# A minibinder for a Pasteurellaceae TPM domain-containing protein

The target, a TPM domain-containing protein: MQRIPFLTNKLPIDIHKIEQAIAELEQQTTAELRVVVERKAKGKGNAIMRANQLFDELNMRATSARNGVLIYLSFKPHHLAIVGDHAIHEKVGQVFWQSIYDQMKLACQQTHYTQAICHGIQQVSIQLAKHFPHQPGDINELDNEVVIK

The starting minibinder, 76 residues long: MKELTVKETFEFYKKYKDVYVQAFDVDGIVTFHAILGNKEYFVTLNYNDEIDKKIIEELFEELQGLTYEIVFVGKF

In silico complex, binder last:
């Protein structure tokens, strides 16, 4: 008999809404967006190193398109990170990331974590769909699962 | 790891087109971190300073066509 591996009902996020937002994005673009949420941050609070490590572990650089996006959130400590690969960054620029990051940070400060993540997904999705559109007959090869650690 | 001046950073990116770069933005403090072989180089600028902001934008223009990532990170 398989045991339940962890208690996700303690996290103040709606995983289903987040995964639905990612799935909607993947219907519009060939690019990958992943979300990672950690109850307790690994990497001894070094959010830069942790976000970079996760980008590698999820194989976000595996496609030749180099347009992947990672949204990372931890609760202990409270960190928010966004990683953008150079192909998407070249299309959207610094101000785009700063605006989204600031809006997500404000929502997180108000404890609206699901809304913050979904907002980030939606804003990135607009740009990914515009610059890296899904072509007729394309096969979506990437996973939309939210990773809880 | 070696800190470069702004001028040295521009010359570095013009010279080494096969370098890997990450730009880290921590609450507006931006570090351009370059890896070439087993050596690491960096420059740190403040996006909230108008002179540095223009330099940051020009450095991203110089990075076009190279492999790099942007990382925004901070506490909430």
């Amino acid at each position: 008999m398989q045991r339940i591996p962890f208690l996700t009902n303690k996290l103040p996020i709606d995983i289903h809404k987040i995964e639905q937002a990612i799935a909607e994005l993947e219907q519009q673009t060939t690019a990958e967006l992943r979300v990672v949420v950690e109850r307790k941050a690994k990497g001894k609070g070094n959010a830069i190193m942790r976000a970079n490590q996760l980008f590698d572990e999820l194989n976000m650089r595996a496609t030749s398109a180099r347009n992947g996006v990672l949204i990372y959130l931890s609760f202990k400590p409270h960190h928010l990170a966004i990683v953008g690969d150079h192909a998407i960054h070249e299309k959207v620029g610094q101000v785009f990331w700063q605006s989204i990051y600031d809006q997500m940070k404000l929502a997180c400060q108000q404890t609206h974590y699901t809304q913050a993540i979904c907002h980030g997904i939606q804003q990135v999705s607009i740009q990914l769909a515009k610059h890296f559109p899904h072509q007729p007959g394309d096969i979506n090869e990437l996973d939309n699962e939210v990773v809880i650690k | 790891m070696k800190e470069l001046t702004v001028k040295e950073t521009f010359e570095f990116y013009k010279k080494y087109k096969d370098v890997y770069v990450q730009a880290f933005d921590v609450d507006g403090i931006v570090t351009f971190h370059a890896i070439l072989g087993n050596k690491e180089y960096f420059v740190t600028l403040n996006y909230n300073d108008e002179i540095d902001k223009k330099i940051i934008e020009e450095l991203f223009e110089e990075l076009q066509g190279l492999t790099y990532e942007i990382v925004f990170v901070g506490k909430f």

The site is the edge of a target β-sheet and the helices around it. The binder's fourth strand and C-terminus lie along this edge, forming backbone hydrogen bonds with the target's His86, Gly84, Ile82, Leu80 and His78.

All structures and binding outcomes here are computed rather than measured. Every substitution is in the binder, and each round is compared with the working design, the best one so far.

## The fourth strand and its flanking loops

Round 1. Is Gln64 to Lys bad news for binding?

Result: No, the prediction is good news. Gln64, in a loop, only grazes the target's Glu90, whereas Lys rests against it, plausibly helped by their opposite charges. The binder's Tyr68 also gains a hydrogen bond to that glutamate. Lys64 is carried forward.

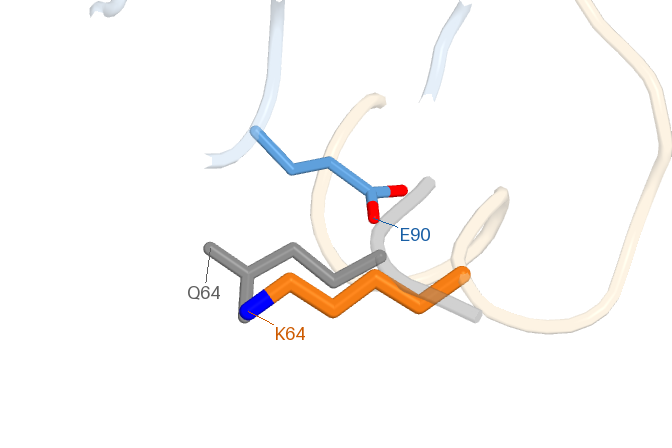
Gln64 to Lys beside the target's Glu90, with the old side chain gray, the new one orange and target residues blue. Dashes in these pictures mark polar contacts in a single prediction; the description keeps to bonds found in a majority of the models.

Round 2. Is the Gly74 to Ser variant predicted to bind less well than the working design?

Result: Yes, weaker binding is predicted. Ser keeps this strand position's backbone bonds to the target's Leu80 and Tyr101, and adds hydrogen bonds to Tyr101 and Lys105. However, the binder's Val73 loses contact with the target's Ala81, suggesting that even a small side chain disturbs the strand. Gly74 stays.

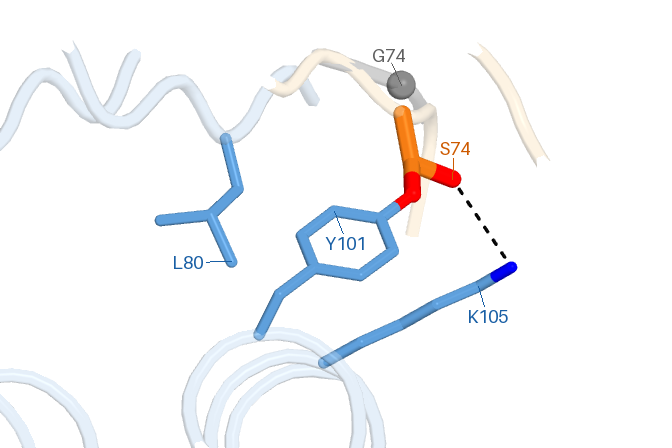
Gly74 to Ser, with the target's Leu80, Tyr101 and Lys105.

Round 3. Does the modelled Ile70 to Val variant hold the target more tightly?

Result: Seemingly yes, in the model. Both strand residues pair with the backbone of the target's Gly84 and nestle against His89 and Trp97. Valine, one carbon smaller, may fit more easily, though these unchanged contacts do not explain the gain. Val70 is kept.

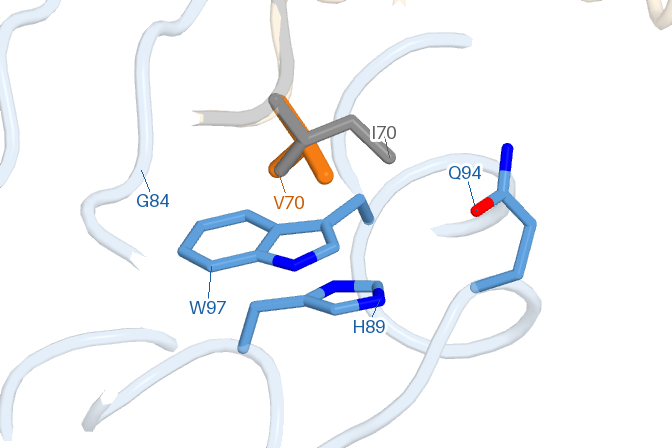
Ile70 to Val, with the target's Gly84, His89 and Trp97.

Round 4. Would you expect Lys75 to Pro to help the binder engage the target?

Result: No, predicted engagement seems unaffected. Either residue leans on the target's His79 from the end of the strand, so the positive charge appears dispensable. Lys75 stays.

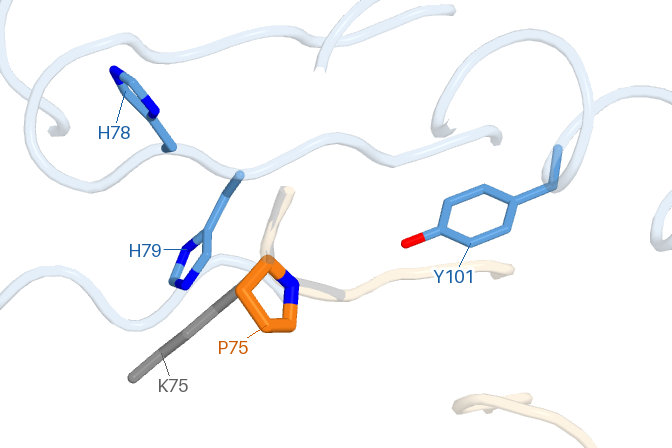
Lys75 to Pro, with the target's His78, His79 and Tyr101.

Round 5. Does Phe76 to Lys render the binder less effective?

Result: Yes, it is predicted to be far less effective. The terminal Phe sits among the target's Leu73, His78, His79, Leu80, Cys108 and Tyr113. The Lys variant cannot be placed reliably, probably because a flexible, charged chain is a poor substitute for a ring in this largely hydrophobic pocket. Phe76 stays.

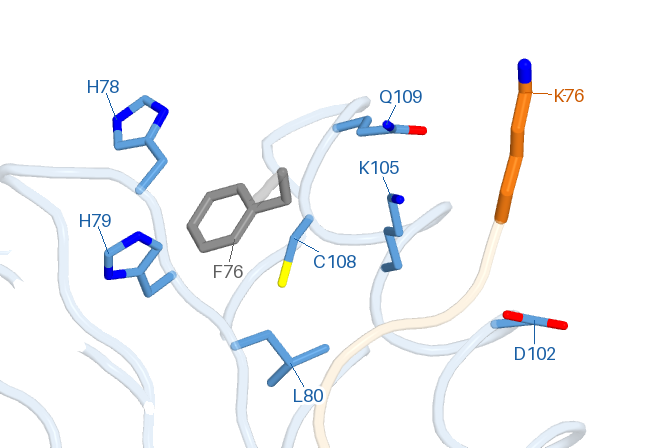
Phe76 to Lys, laid onto the earlier design's pose, with the target's His78, Leu80 and Cys108.

Round 6. Could you tell me whether Gly74 to Leu improves predicted affinity?

Result: No, computed affinity drops. Leu presses against the target's Leu80, Tyr101 and Lys105, but glycine's backbone bond to Tyr101 disappears. The binder's Val73 also loses the target's Ala47 and Ala81, again suggesting crowding. Gly74 stays.

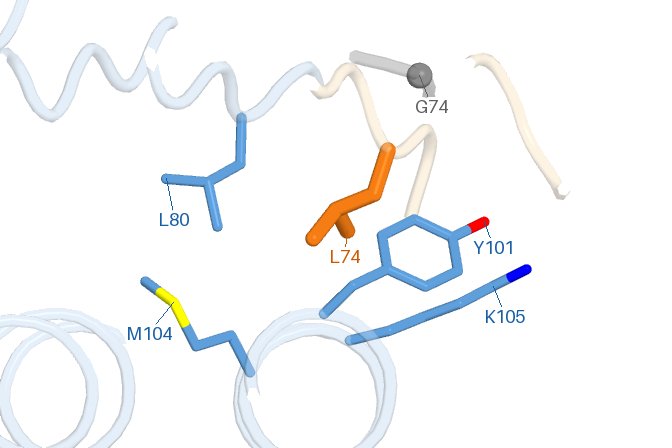
Gly74 to Leu, with the target's Leu80, Tyr101, Met104 and Lys105.

## The target helix around Gln94

Round 7. May I ask whether Asp25 to Ser is bad news for binding?

Result: No, it is good news for predicted binding. Both residues hydrogen-bond from the binder's first strand to the target's Gln94, so the contacts offer no explanation. A neutral hydroxyl may be easier to shield from water than a carboxylate. Ser25 joins the working design.

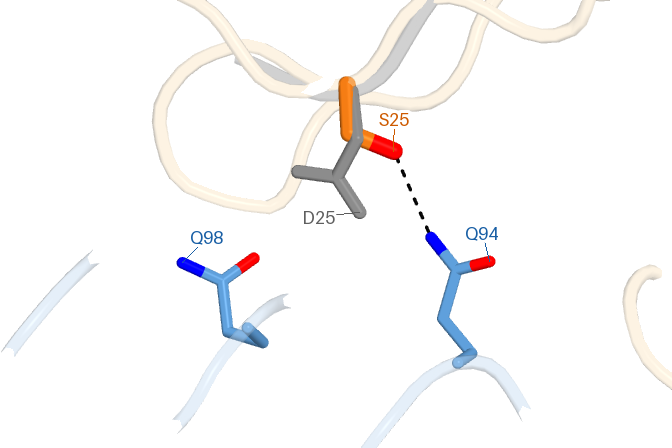
Asp25 to Ser, with the target's Gln94 and Gln98.

Round 8. Is weaker binding expected from Ser25 to Lys together with Phe72 to Ser?

Result: Yes, weaker binding is predicted. Lys25 bonds to the target's Gln98 instead of Gln94. On the fourth strand, Phe72 lies against the target's Gln94, Trp97, Gln98 and Tyr101, and of these Ser reaches only Tyr101. The salt bridge from the binder's Asp27 to the target's Lys105 also breaks. Losing the ring is a plausible cause, but the two effects cannot be separated. Neither substitution is kept.

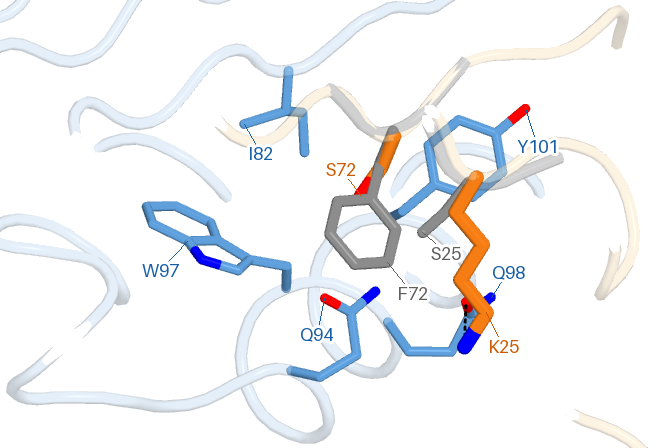
Phe72 to Ser and Ser25 to Lys, with the target's Gln94, Trp97, Gln98 and Tyr101.

## The binder's second helix and the ends of its fourth strand

Round 9. Is the Leu66 to Ala variant predicted to hold on more tightly?

Result: Seemingly not; its modelled grip stays similar. Either loop residue merely brushes the target's His86, so there is probably little contact to lose. Leu66 stays.

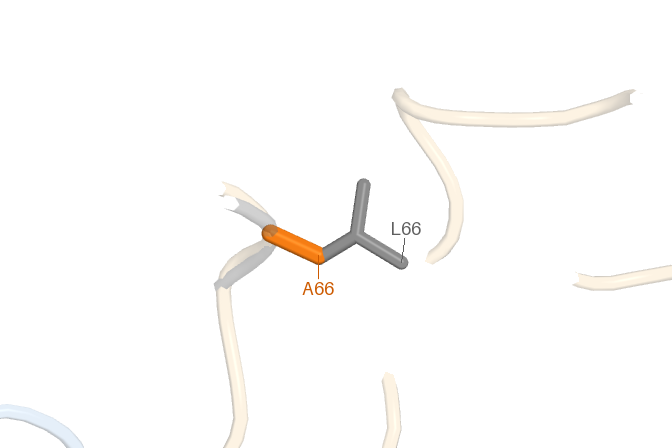
Leu66 to Ala, with no target residue near enough to draw.

Round 10. Would you expect Glu61 to Lys to help engagement?

Result: No, engagement seems unaffected in the prediction. Neither residue at this helix position makes lasting contact with the target. The binder's Lys64 stops resting on the target's Glu90, without evident cost. Glu61 stays.

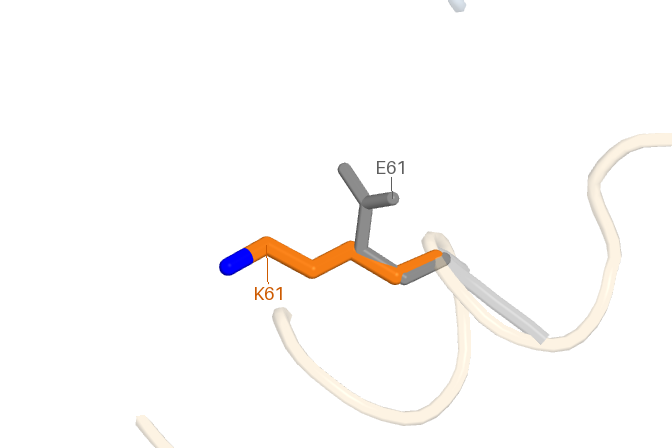
Glu61 to Lys, with no target residue near enough to draw.

Round 11. Does Lys75 to His make the binder less effective?

Result: No, it is predicted to be about equally effective. His keeps the contact with the target's His79 and adds one with His78. As with Pro, side-chain identity seems to matter little here. Lys75 stays.

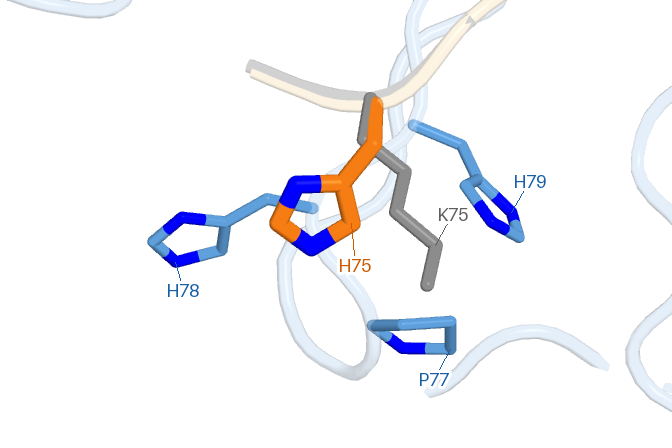
Lys75 to His, with the target's Pro77, His78 and His79.

Round 12. Would you kindly say whether Gly74 to Ile improves computed affinity?

Result: No, predicted affinity drops. Ile touches the target's Leu80, Tyr101, Met104 and Lys105, and the backbone bond to Tyr101 shifts to the binder's Val73. Meanwhile, the binder's Phe72 and Val73 lose the target's Gln98 and Ala81, respectively. Ser, Leu and Ile all cost that Ala81 contact, suggesting that the strand seats best with no side chain here. Gly74 stays.

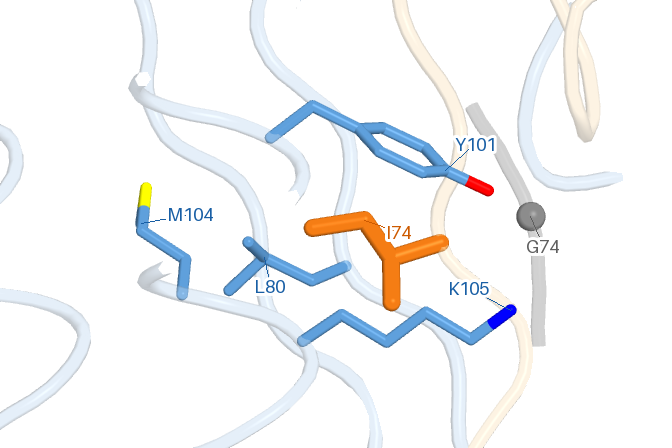
Gly74 to Ile, with the target's Leu80, Tyr101, Met104 and Lys105.

Round 13. Is Phe60 to Thr bad news for binding?

Result: Yes, the prediction is very bad news. Thr, like Phe, touches the target's His89, but the binder's Ser25 loses its bond to the target's Gln94. That hardly explains so large a drop. A small, β-branched residue may support the binder's helix and its packing less well. Phe60 stays.

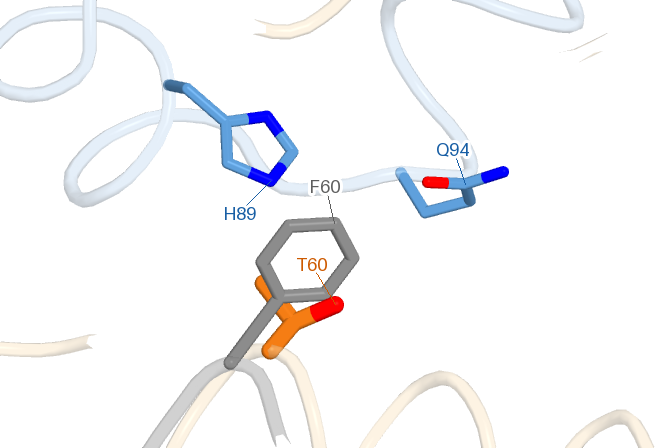
Phe60 to Thr, with the target's His89 and Gln94.

## The two faces of the shared sheet

Round 14. Is weaker binding expected from Tyr68 to Trp combined with Phe72 to Tyr?

Result: Yes, far weaker binding is predicted. Tyr68 ordinarily lies against the target's His86, His89 and Glu90, and Phe72 against the target helix bearing Trp97. The variant yields no trustworthy arrangement of the complex. A larger ring at 68 or an added hydroxyl at 72 could fit poorly, but neither can be singled out. Both substitutions are dropped.

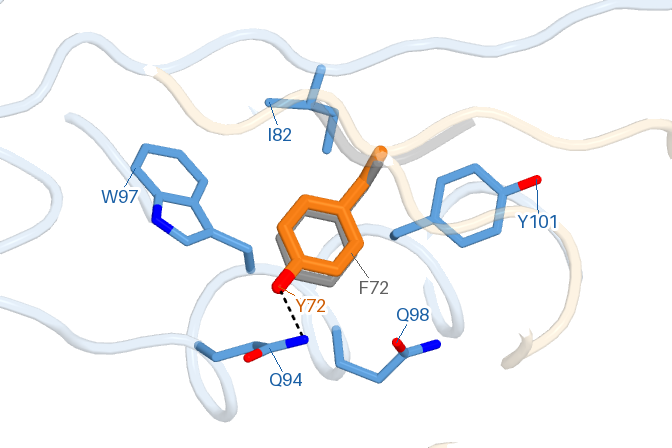
Phe72 to Tyr, with the target's Ile82, Trp97 and Tyr101.

Round 15. Is the variant with Tyr41 to Phe and Phe60 to Lys expected to hold on more tightly?

Result: Seemingly not; its predicted grip loosens greatly. Tyr41, on the third strand, has no persistent target contact, while Phe60 meets the target's His89. The variant's position on the target is uncertain. Round 13 makes the loss of Phe60 the likelier cause, though position 41 may contribute. Neither substitution is kept.

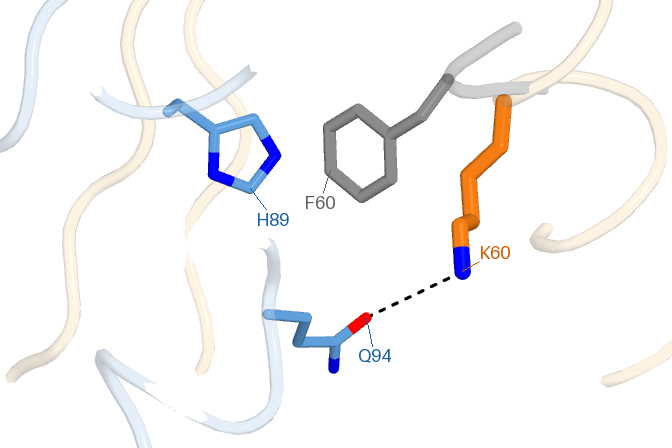
Phe60 to Lys, with the target's His89 and Gln94.

Round 16. Would you expect Asp27 to Glu plus Glu69 to Tyr to help engagement?

Result: No, the pair is expected to hinder it severely. Glu27 preserves its loop's salt bridge to the target's Lys105. On the fourth strand, Tyr69 gains a hydrogen bond to the target's Asn52 but forfeits glutamate's salt bridges to the target's Arg61 and Arg66. That lost charge pairing is the likelier explanation, although neither substitution is tested alone. Both are dropped.

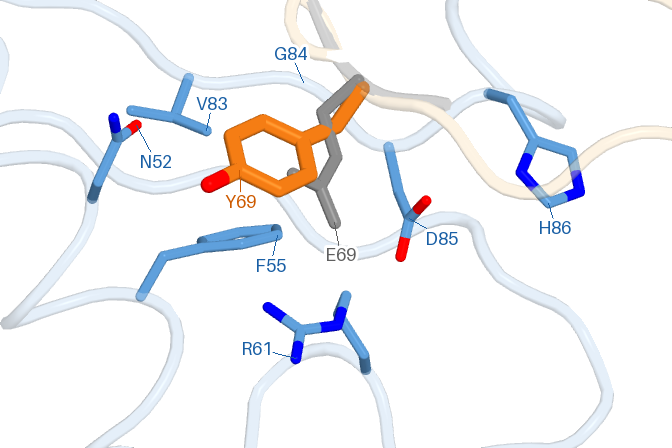
Glu69 to Tyr, with the target's Asn52, Phe55, Arg61 and Asp85.

Round 17. Do Phe24 to Ile and Val71 to Ile together render the binder less effective?

Result: No, it is predicted to be more effective. Position 24, on the first strand, still meets the target's Ile48, and position 71, on the fourth, still meets the target's Val83. Isoleucine suits strands and may fit these aliphatic partners better, but the contacts do not reveal which substitution helps or why. Both are kept.

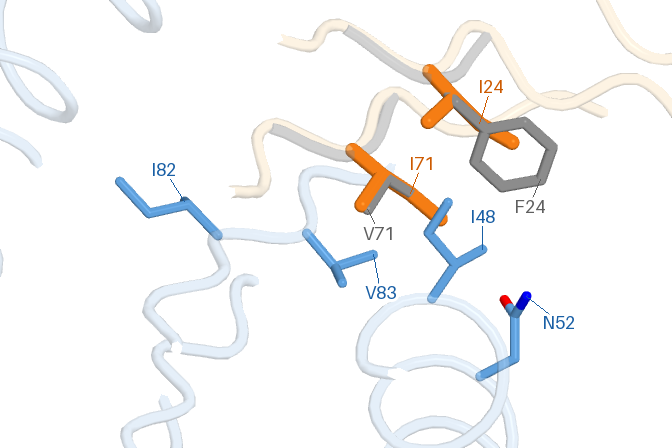
Val71 to Ile and Phe24 to Ile, with the target's Ile48, Asn52 and Val83.

## The whole interface

The best design overall combines Phe24 to Ile, Asp25 to Ser, Gln64 to Lys, Ile70 to Val and Val71 to Ile, and is predicted to bind far better than the start.

Its sequence: MKELTVKETFEFYKKYKDVYVQAISVDGIVTFHAILGNKEYFVTLNYNDEIDKKIIEELFEELKGLTYEVIFVGKF

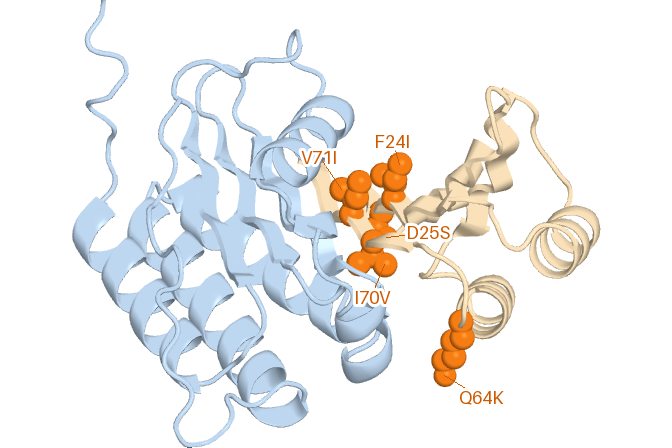
The final complex, with the target pale blue, the binder pale orange and side chains that differ from the start as orange spheres.

The predictions favor a binder strand that pairs with the target's sheet edge, with Gly at 74 and Phe at 76 to fill the terminal pocket, supported by Phe at 60 in the helix. Paired substitutions suggest, less directly, keeping the binder's aromatic Tyr68 and Phe72, and its acidic Glu69 opposite the target's arginines.

Around these, the predictions prefer branched aliphatic residues on the binder (Val70, and Ile24 with Ile71), a small neutral hydrogen-bonding residue at 25, and Lys at 64 facing the target's Glu90. Binder positions 61, 66 and 75 tolerate the substitutions tried. The changes to avoid are adding a side chain at 74, trading the interface rings for small or charged residues and, probably, enlarging the rings at 68 and 72 together or removing the negative charge at 69.